Changing an antibody Fv against a Kutzneria carrier domain

The target was a carrier domain-containing protein from Kutzneria, possibly just one domain of it: MSSISEQTYQELASVILQCGGITVSIHRLSHRGTTFADIGVDSLGMLAVVRELEHRRRVDLGATAAQDCRTPHQLMSRLCEACDGEV

The starting binder was an antibody Fv with heavy and light chains: VH: EVQLLESGGGLVQPGGSLRLSCAASGFISDRALISWVRQAPGKGLEWVSAIFLRNGSTYYADSVKGRFTISRDNSKNTLYLQMNSLRAEDTAVYYCAKMSYGSDYWGQGTLVTVSS VL: DIQMTQSPSSLSASVGDRVTITCRASQSVGNYLNWYQQKPGKAPKLLIYAASNLVSGVPSRFSGSGSGTDFTLTISSLQPEDFATYYCQQSKSKYIYTFGQGTKVEIK

Predicted starting complex, target first:
């Protein structure tokens, strides 16, 4: 849970901007209650975000990750598990 | 802490076969990509093969396609590289590596020498 | 199929120098370019992924830049522990990887 760094949320913000053209603050992304829907990331955007993270990190997040991960925290937790507890 | 240990290297004649093993001493997420990378004496790194643990998908460099097969033991934290039709240019130290961000683990390598 | 060519093959530099290593891909790899450091007798270590993203714990004197076919690894102030061979690696197809031939950095 507490293994998700500010740098990782900075990367997620960058990926969301790259994939969906949406600017979002690290503060908003790191808030446990924030959903991707709140940010404006739709289902196509989620697929793109997940695929970009998989490509960068060389991990498999699962075929349903874009559907399963409704919040940034859920996605970052899955990424952390795939990276064997990132940092 | 995860440690990877390669074994099975040795001297083999051209055209021969060897099977390398890569044993993990700890937990590796099934979402990880595990690779074989080789380094000929005094030369650079060459990626050889990879497997995604969760779905078993396998991938190969063009230089080894059709000759090498990566696989895993269903019941163990062990991967294999079956090397057939070996050539002199396959001589190298072979590393087993988890090549993911934040958990980049490499073994110490096992030497394969292909010589008559 | 993608060939990676590094320049120079080796260099000698003094502690405190700015060191620049370049990597050229035979076709565009976007930003899917990684940098590794390998010290004698040791396994390689990932420094930079996706062209410019520094791995946690890697000193900030290391930086990467570039996109497409031309990439640069920079060490802003060379330290004695930076004596090593550096490799670029493309990961464009996410399943097929290719390393450059390496650049050996020697400390004077």
């Amino acid at each position: 849970m507490s293994s998700i760094s500010e740098q990782t949320y900075q990367e997620l913000a960058s990926v969301i901007l790259q994939c969906g053209g949406i600017t979002v603050s690290i503060h908003r992304l790191s808030h446990r209650g924030t959903t991707f829907a709140d940010i404006g990331v739709d289902s196509l955007g989620m697929l793109a975000v997940v695929r970009e993270l998989e490509h960068r990190r060389r991990v498999d997040l699962g075929a349903t990750a874009a559907q399963d991960c409704r919040t940034p925290h859920q996605l970052m937790s899955r990424l952390c598990e795939a990276c064997d507890g990132e940092v | 802490e995860v440690q990877l240990l390669e074994s099975g290297g040795g001297l083999v004649q051209p055209g021969g076969s060897l099977r390398l093993s890569c044993a993990a001493s700890g937990f590796i997420s099934d979402r990880a990509l595990i690779s074989w990378v080789r380094q000929a004496p005094g030369k650079g790194l060459e990626w050889v093969s990879a497997i995604f643990l969760r779905n078993g998908s396998t991938y190969y460099a063009d230089s080894v396609k059709g000759r090498f097969t990566i696989s895993r033991d269903n019941s163990k934290n062990t991967l294999y590289l079956q090397m057939n039709s070996l050539r002199a240019e396959d001589t190298a130290v072979y590393y087993c590596a988890k090549m993911s961000y934040g958990s980049d683990y490499w073994g110490q390598g096992t030497l394969v020498t292909v010589s008559s | 199929d993608i060939q990676m060519t590094q320049s120079p093959s080796s260099l000698s530099a003094s502690v405190g120098d700015r060191v620049t290593i370049t990597c050229r891909a035979s076709q565009s790899v976007g930003n899917y370019l990684n940098w590794y450091q390998q010290k004698p007798g040791k396994a390689p270590k990932l420094l930079i992924y996706a062209a410019s993203n520094l791995v946690s714990g890697v000193p900030s004197r290391f930086s990467g830049s570039g996109s497409g076919t031309d990439f640069t690894l920079t060490i802003s102030s060379l330290q004695p522990e930076d004596f090593a061979t550096y490799y670029c690696q493309q990961s464009k197809s996410k399943y097929i990887y290719t390393f450059g031939q390496g650049t050996k950095v020697e400390i004077k």

The site comprised a helical target stretch around Q7 and E11, a helix and loop running from R51 to A63, and the C-terminal region around D84. Numbering is sequential along each chain and follows no antibody scheme. All structures and binding effects here were computed, and none was measured. Each round began from the current lead, initially the starting design.

Round 1 made heavy K98H, and compared with the current lead, this binder showed a large predicted loss of affinity. The lysine, in CDR-H3, had formed a salt bridge with target D84. Histidine is shorter and mostly uncharged, so it probably could not sustain that pairing. The variant could not be placed reliably on the target, leaving its contacts unknown.

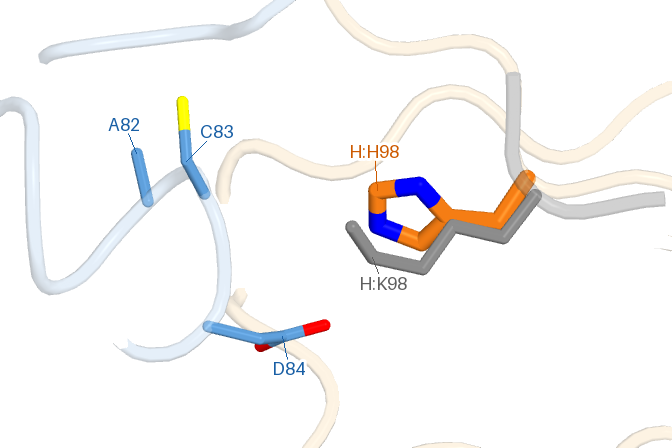
Heavy K98H is overlaid on the earlier pose, with the old side chain gray, the new one orange and target A82, C83 and D84 blue. Here and below, any dashes link polar atoms that lie close in one sampled model; only those that persist from model to model count as bonds in the text.

In round 2, light Y49I + light S93R likely made the binder much looser. Light Y49, a framework residue, had hydrogen-bonded to target E11 and rested against E11, R56 and R57, while light S93 in CDR-L3 only grazed target H55. Isoleucine lacks both the ring and the hydroxyl, a plausible cause, but no dependable complex emerged and the arginine may also have hurt.

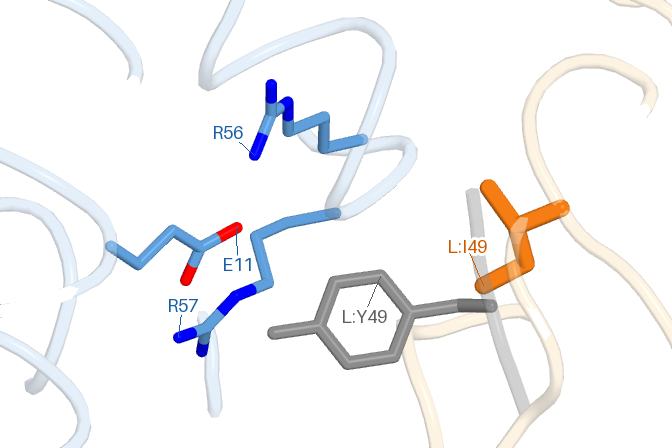
Light Y49I is shown with target E11, R56 and R57.

Round 3 produced the mutant heavy M99N + light Y49W; predicted binding was greatly diminished. Heavy M99 in CDR-H3 had bonded to target R58 through its backbone, which asparagine could in principle still do. Tryptophan kept light position 49 aromatic but added bulk and removed the hydroxyl suited to target E11. The variant's placement was uncertain, and neither change could be singled out.

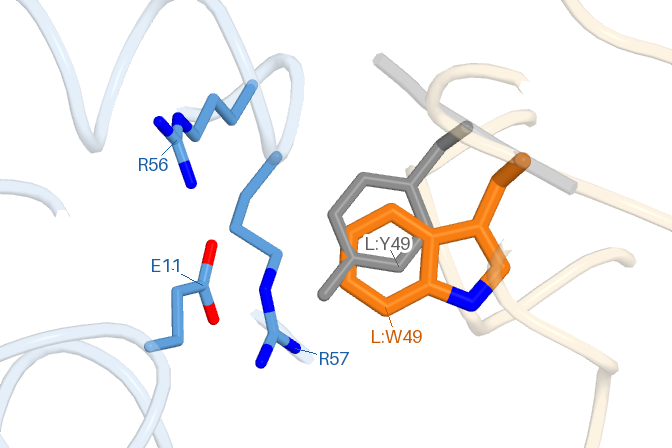
Light Y49W appears beside target E11, R56 and R57.

Round 4 tried light Y32G: a worse binder, by prediction. This CDR-L1 tyrosine had lain against target E52 and H55 and hydrogen-bonded to both. Glycine has no side chain to cover that helix and may also have loosened the loop, though there was no trustworthy pose to confirm this.

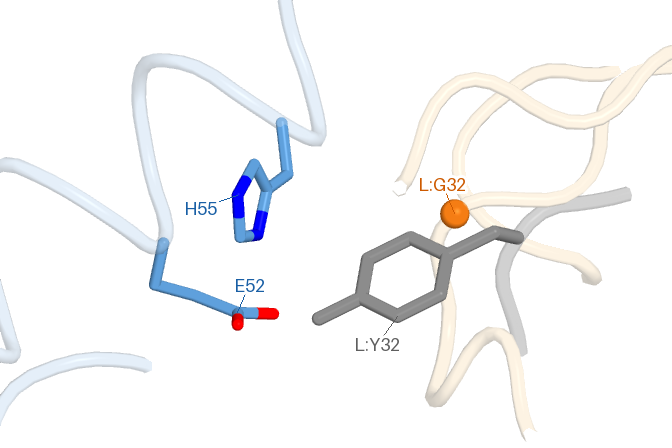
Light Y32G is shown with target E52 and H55.

Following light Y32R in round 5, the complex showed severely impaired predicted binding. Arginine might seem a natural partner for target E52, yet the modelling settled on no clear arrangement. Together with the glycine result, this suggested that the tyrosine's fit against target E52 and H55 offered something neither flexibility nor positive charge could replace.

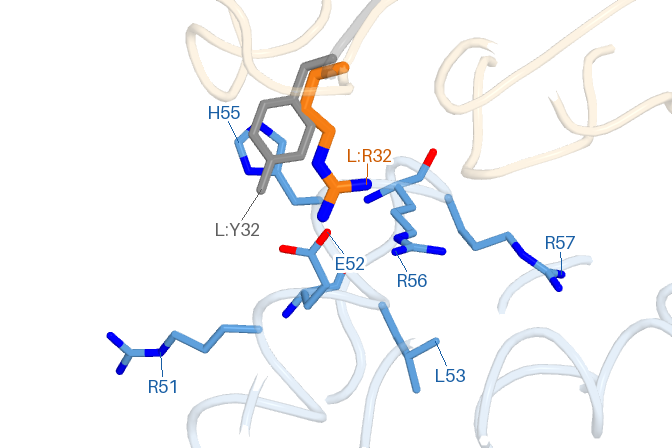
Light Y32R is overlaid on the earlier pose near target R51, E52, H55 and R56.

In round 6, the binder carrying heavy I28T + heavy R54G showed a large loss of computed affinity relative to the current lead. Heavy I28 in CDR-H1 had only brushed target D84, as heavy R54 in CDR-H2 had target D60. Such marginal contacts did not explain the loss, and the variant gave no reliable structure.

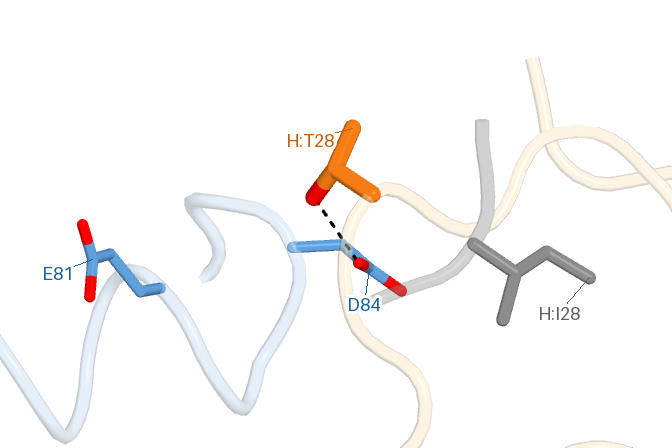
Heavy I28T appears with target E81 and D84.

In round 7, heavy L33T likely left the binder neither tighter nor looser. The CDR-H1 leucine had scarcely reached target R58, and threonine made no consistent contact. Elsewhere, the backbone bond from light S91 to target H55 disappeared. The smaller, polar residue seemed tolerated but was not kept, so the starting design remained the current lead.

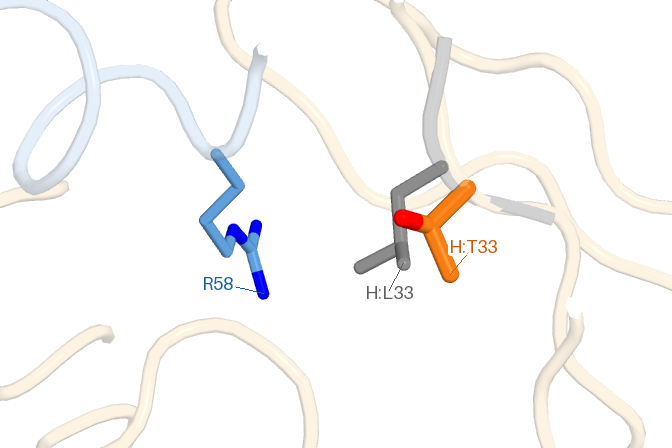
Heavy L33T is shown with target R58.

Round 8 produced light S56F + light K94R; predicted binding was greatly enhanced. In CDR-L2, the serine had made no lasting contact, whereas phenylalanine lay against target E86 and V87. In CDR-L3, arginine stayed against target H55 but traded the lysine's salt bridge with target E54 for a hydrogen bond to the backbone of target R51.

Heavy Y101 also gained contact with target C83 and V87, while heavy S29 let go of target E81, A82 and D84. Better aromatic coverage of the target's tail may explain the gain, although neither change was tested alone. Both were carried forward.

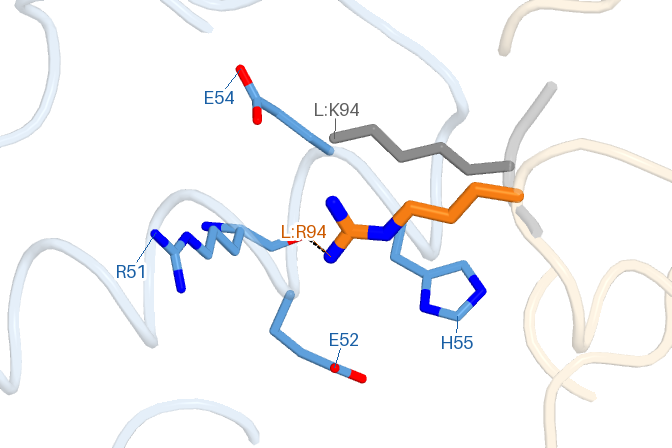
Light K94R appears among target R51, E52, E54 and H55.

Round 9 tried heavy R31N + heavy S100E: a much worse predicted binder. In the current lead, heavy R31 in CDR-H1 formed a salt bridge with target D60, which asparagine reduced to a hydrogen bond. The CDR-H3 glutamate leaned on target R58, which serine had only skimmed. Heavy Y101 gained a bond to the backbone of target E86 but left V87, and heavy S103 lost its packing against target D84. Removing positive charge and adding negative charge near an acidic patch may have outweighed the new contacts.

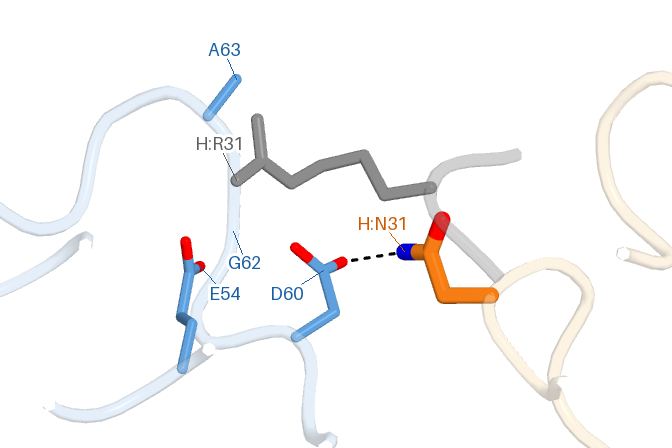
Heavy R31N is shown with target E54, D60, G62 and A63.

Following heavy Y101N + light L54I in round 10, the complex showed impaired modelled binding. The CDR-H3 tyrosine had shared a backbone hydrogen bond with target R57 and nestled against R57, C83 and V87; asparagine retained only the packing against R57. Light F56 also lost target V87. New hydrogen bonds, from the backbone of light I54 in CDR-L2 to target Q7 and from heavy S103 to the backbone of target C83, apparently did not compensate.

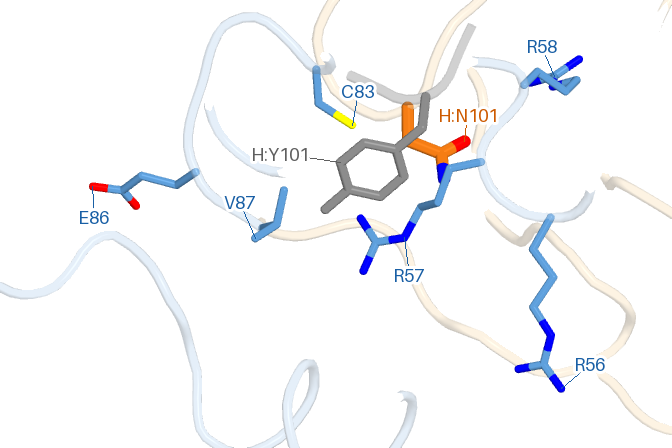
Heavy Y101N appears with target R57, C83, E86 and V87.

In round 11, the binder carrying light N53Y showed a predicted gain in affinity over the current lead. The CDR-L2 asparagine had hardly met target E11, whereas tyrosine lay across target Q7 and E11, one helical turn apart. The larger ring probably covered surface that asparagine could not reach, enough to offset heavy Y101 losing target V87 and heavy S103 losing its packing against target D84. The change joined light S56F + light K94R in the current lead.

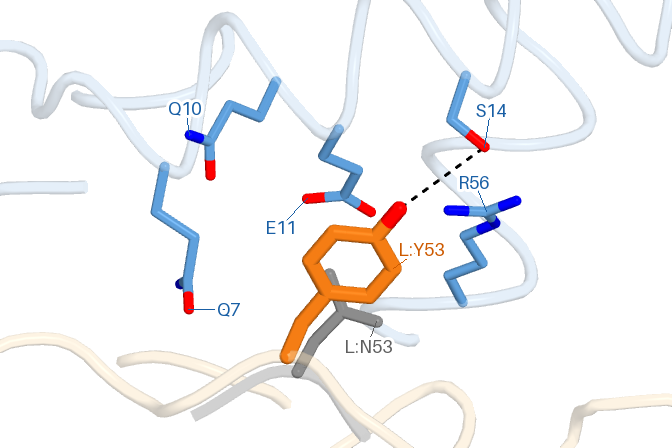
Light N53Y is shown with target Q7, Q10, E11, S14 and R56.

In round 12, heavy G102Y + light Y49D likely made the binder far looser. Heavy G102 in CDR-H3 had sat at the edge of target C83 and D84, where a tyrosine may not fit. Light Y49 had by now been hydrogen-bonding to both target E11 and R57, and aspartate would put a negative charge near E11 while removing the ring. With no credible pose, either explanation remained possible.

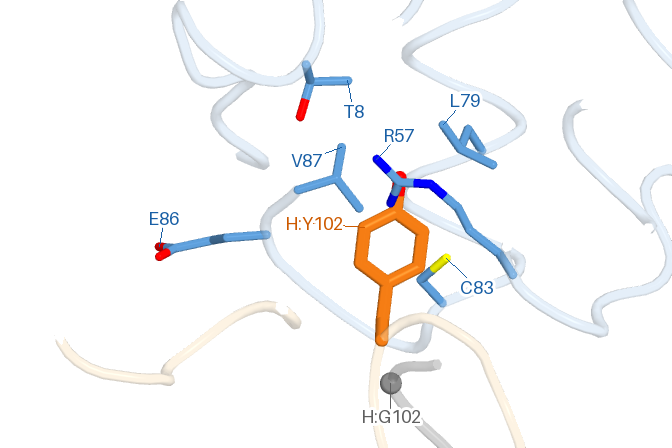
Heavy G102Y is overlaid on the earlier pose near target R57, L79, C83, E86 and V87.

Round 13 produced light F56S + light K92N; expected binding was sharply diminished. Restoring serine removed the contact with target E86, while the CDR-L3 asparagine kept the lysine's backbone bond to target H55. The binder shifted, with heavy S29 returning to target A82 and D84 and heavy Y101 leaving target R57 and C83. This was consistent with the phenylalanine helping to orient the binder, though the lost lysine charge could also have mattered.

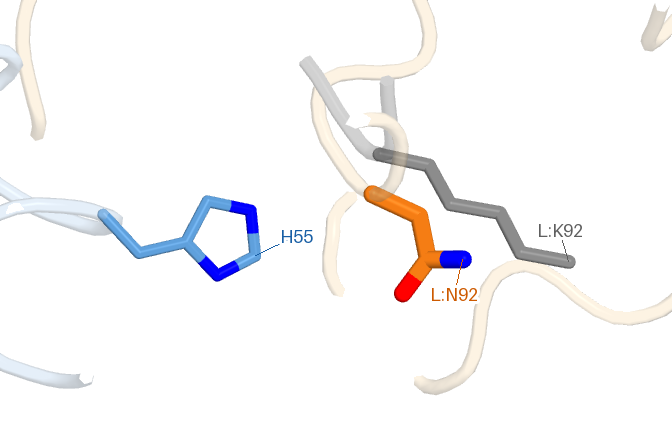
Light K92N appears beside target H55.

Round 14 tried heavy Y101I: a far worse binder in the prediction. Isoleucine preserved the backbone bond and packing with target R57 but did not reach C83. The binder moved, heavy R31 lost its salt bridge with target D60, and light Y49 came away from target R56. Since asparagine had also missed C83, the tyrosine's reach seemed to matter more than hydrophobicity alone.

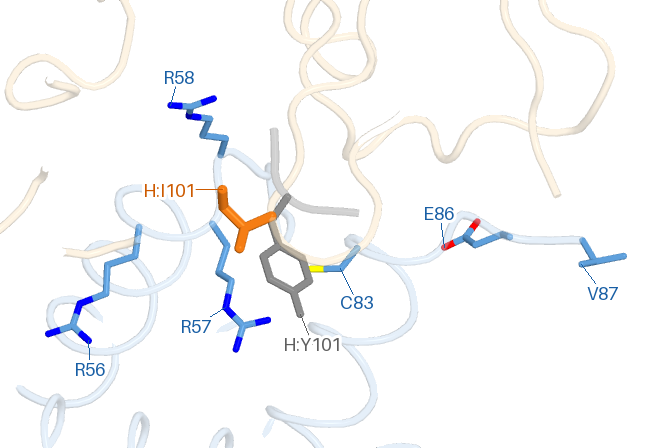
Heavy Y101I is shown with target R56, R57, R58 and C83.

Following light Y49H + light S91F in round 15, the complex showed heavily impaired predicted binding. Histidine may have been too short to reproduce the tyrosine's contacts with target E11, R56 and R57. Light S91 in CDR-L3 had bonded to target H55 through its backbone, and phenylalanine might crowd so close an approach. The variant's position could not be resolved, nor the two effects separated.

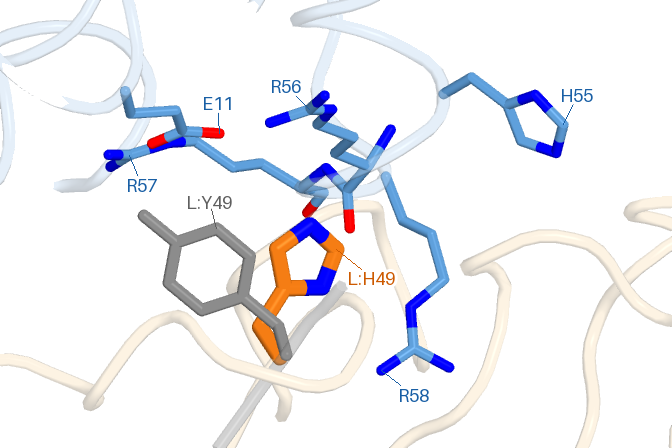
Light Y49H is overlaid on the earlier pose near target E11, H55, R56, R57 and R58.

The best design overall carried light N53Y + light S56F + light K94R, had a confidently modelled interface, and was predicted to bind far better than the start: VH: EVQLLESGGGLVQPGGSLRLSCAASGFISDRALISWVRQAPGKGLEWVSAIFLRNGSTYYADSVKGRFTISRDNSKNTLYLQMNSLRAEDTAVYYCAKMSYGSDYWGQGTLVTVSS VL: DIQMTQSPSSLSASVGDRVTITCRASQSVGNYLNWYQQKPGKAPKLLIYAASYLVFGVPSRFSGSGSGTDFTLTISSLQPEDFATYYCQQSKSRYIYTFGQGTKVEIK

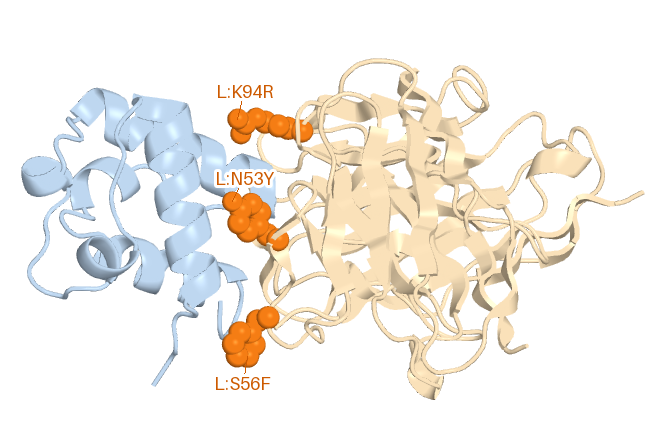
The whole final complex shows the target in pale blue, the binder in pale orange and the side chains that differ from the start as orange spheres.

For this target, the predictions favored aromatic side chains spread across a largely charged surface. Tyrosines served at light 32 against target E52 and H55, at light 49 against target E11, R56 and R57, at light 53 against target Q7 and E11, and at heavy 101 between target R57 and C83. Phenylalanine at light 56 reached target E86. Single changes supported light Y32, light Y53 and heavy Y101, whereas the evidence for light Y49 and light F56 came only from paired changes.

The favored interface also set a positive residue, heavy R31, by target E54 and D60. Target H55 met light R94 and the backbones of light S91 and K92. Target R58 was held by hydrogen bonds from light Y36 and Q89, which were never varied, and flanked by light Y97 and heavy S100.

The predictions argued against replacing the interface rings, even with other hydrophobic or seemingly complementary charged residues. More tentatively, they disfavored removing positive charge near target D60, adding acids at heavy 100 or light 49, and adding bulk at heavy 102 or light 91. Both predicted gains included a new aromatic ring at a CDR-L2 position where a small polar residue had made little or no contact.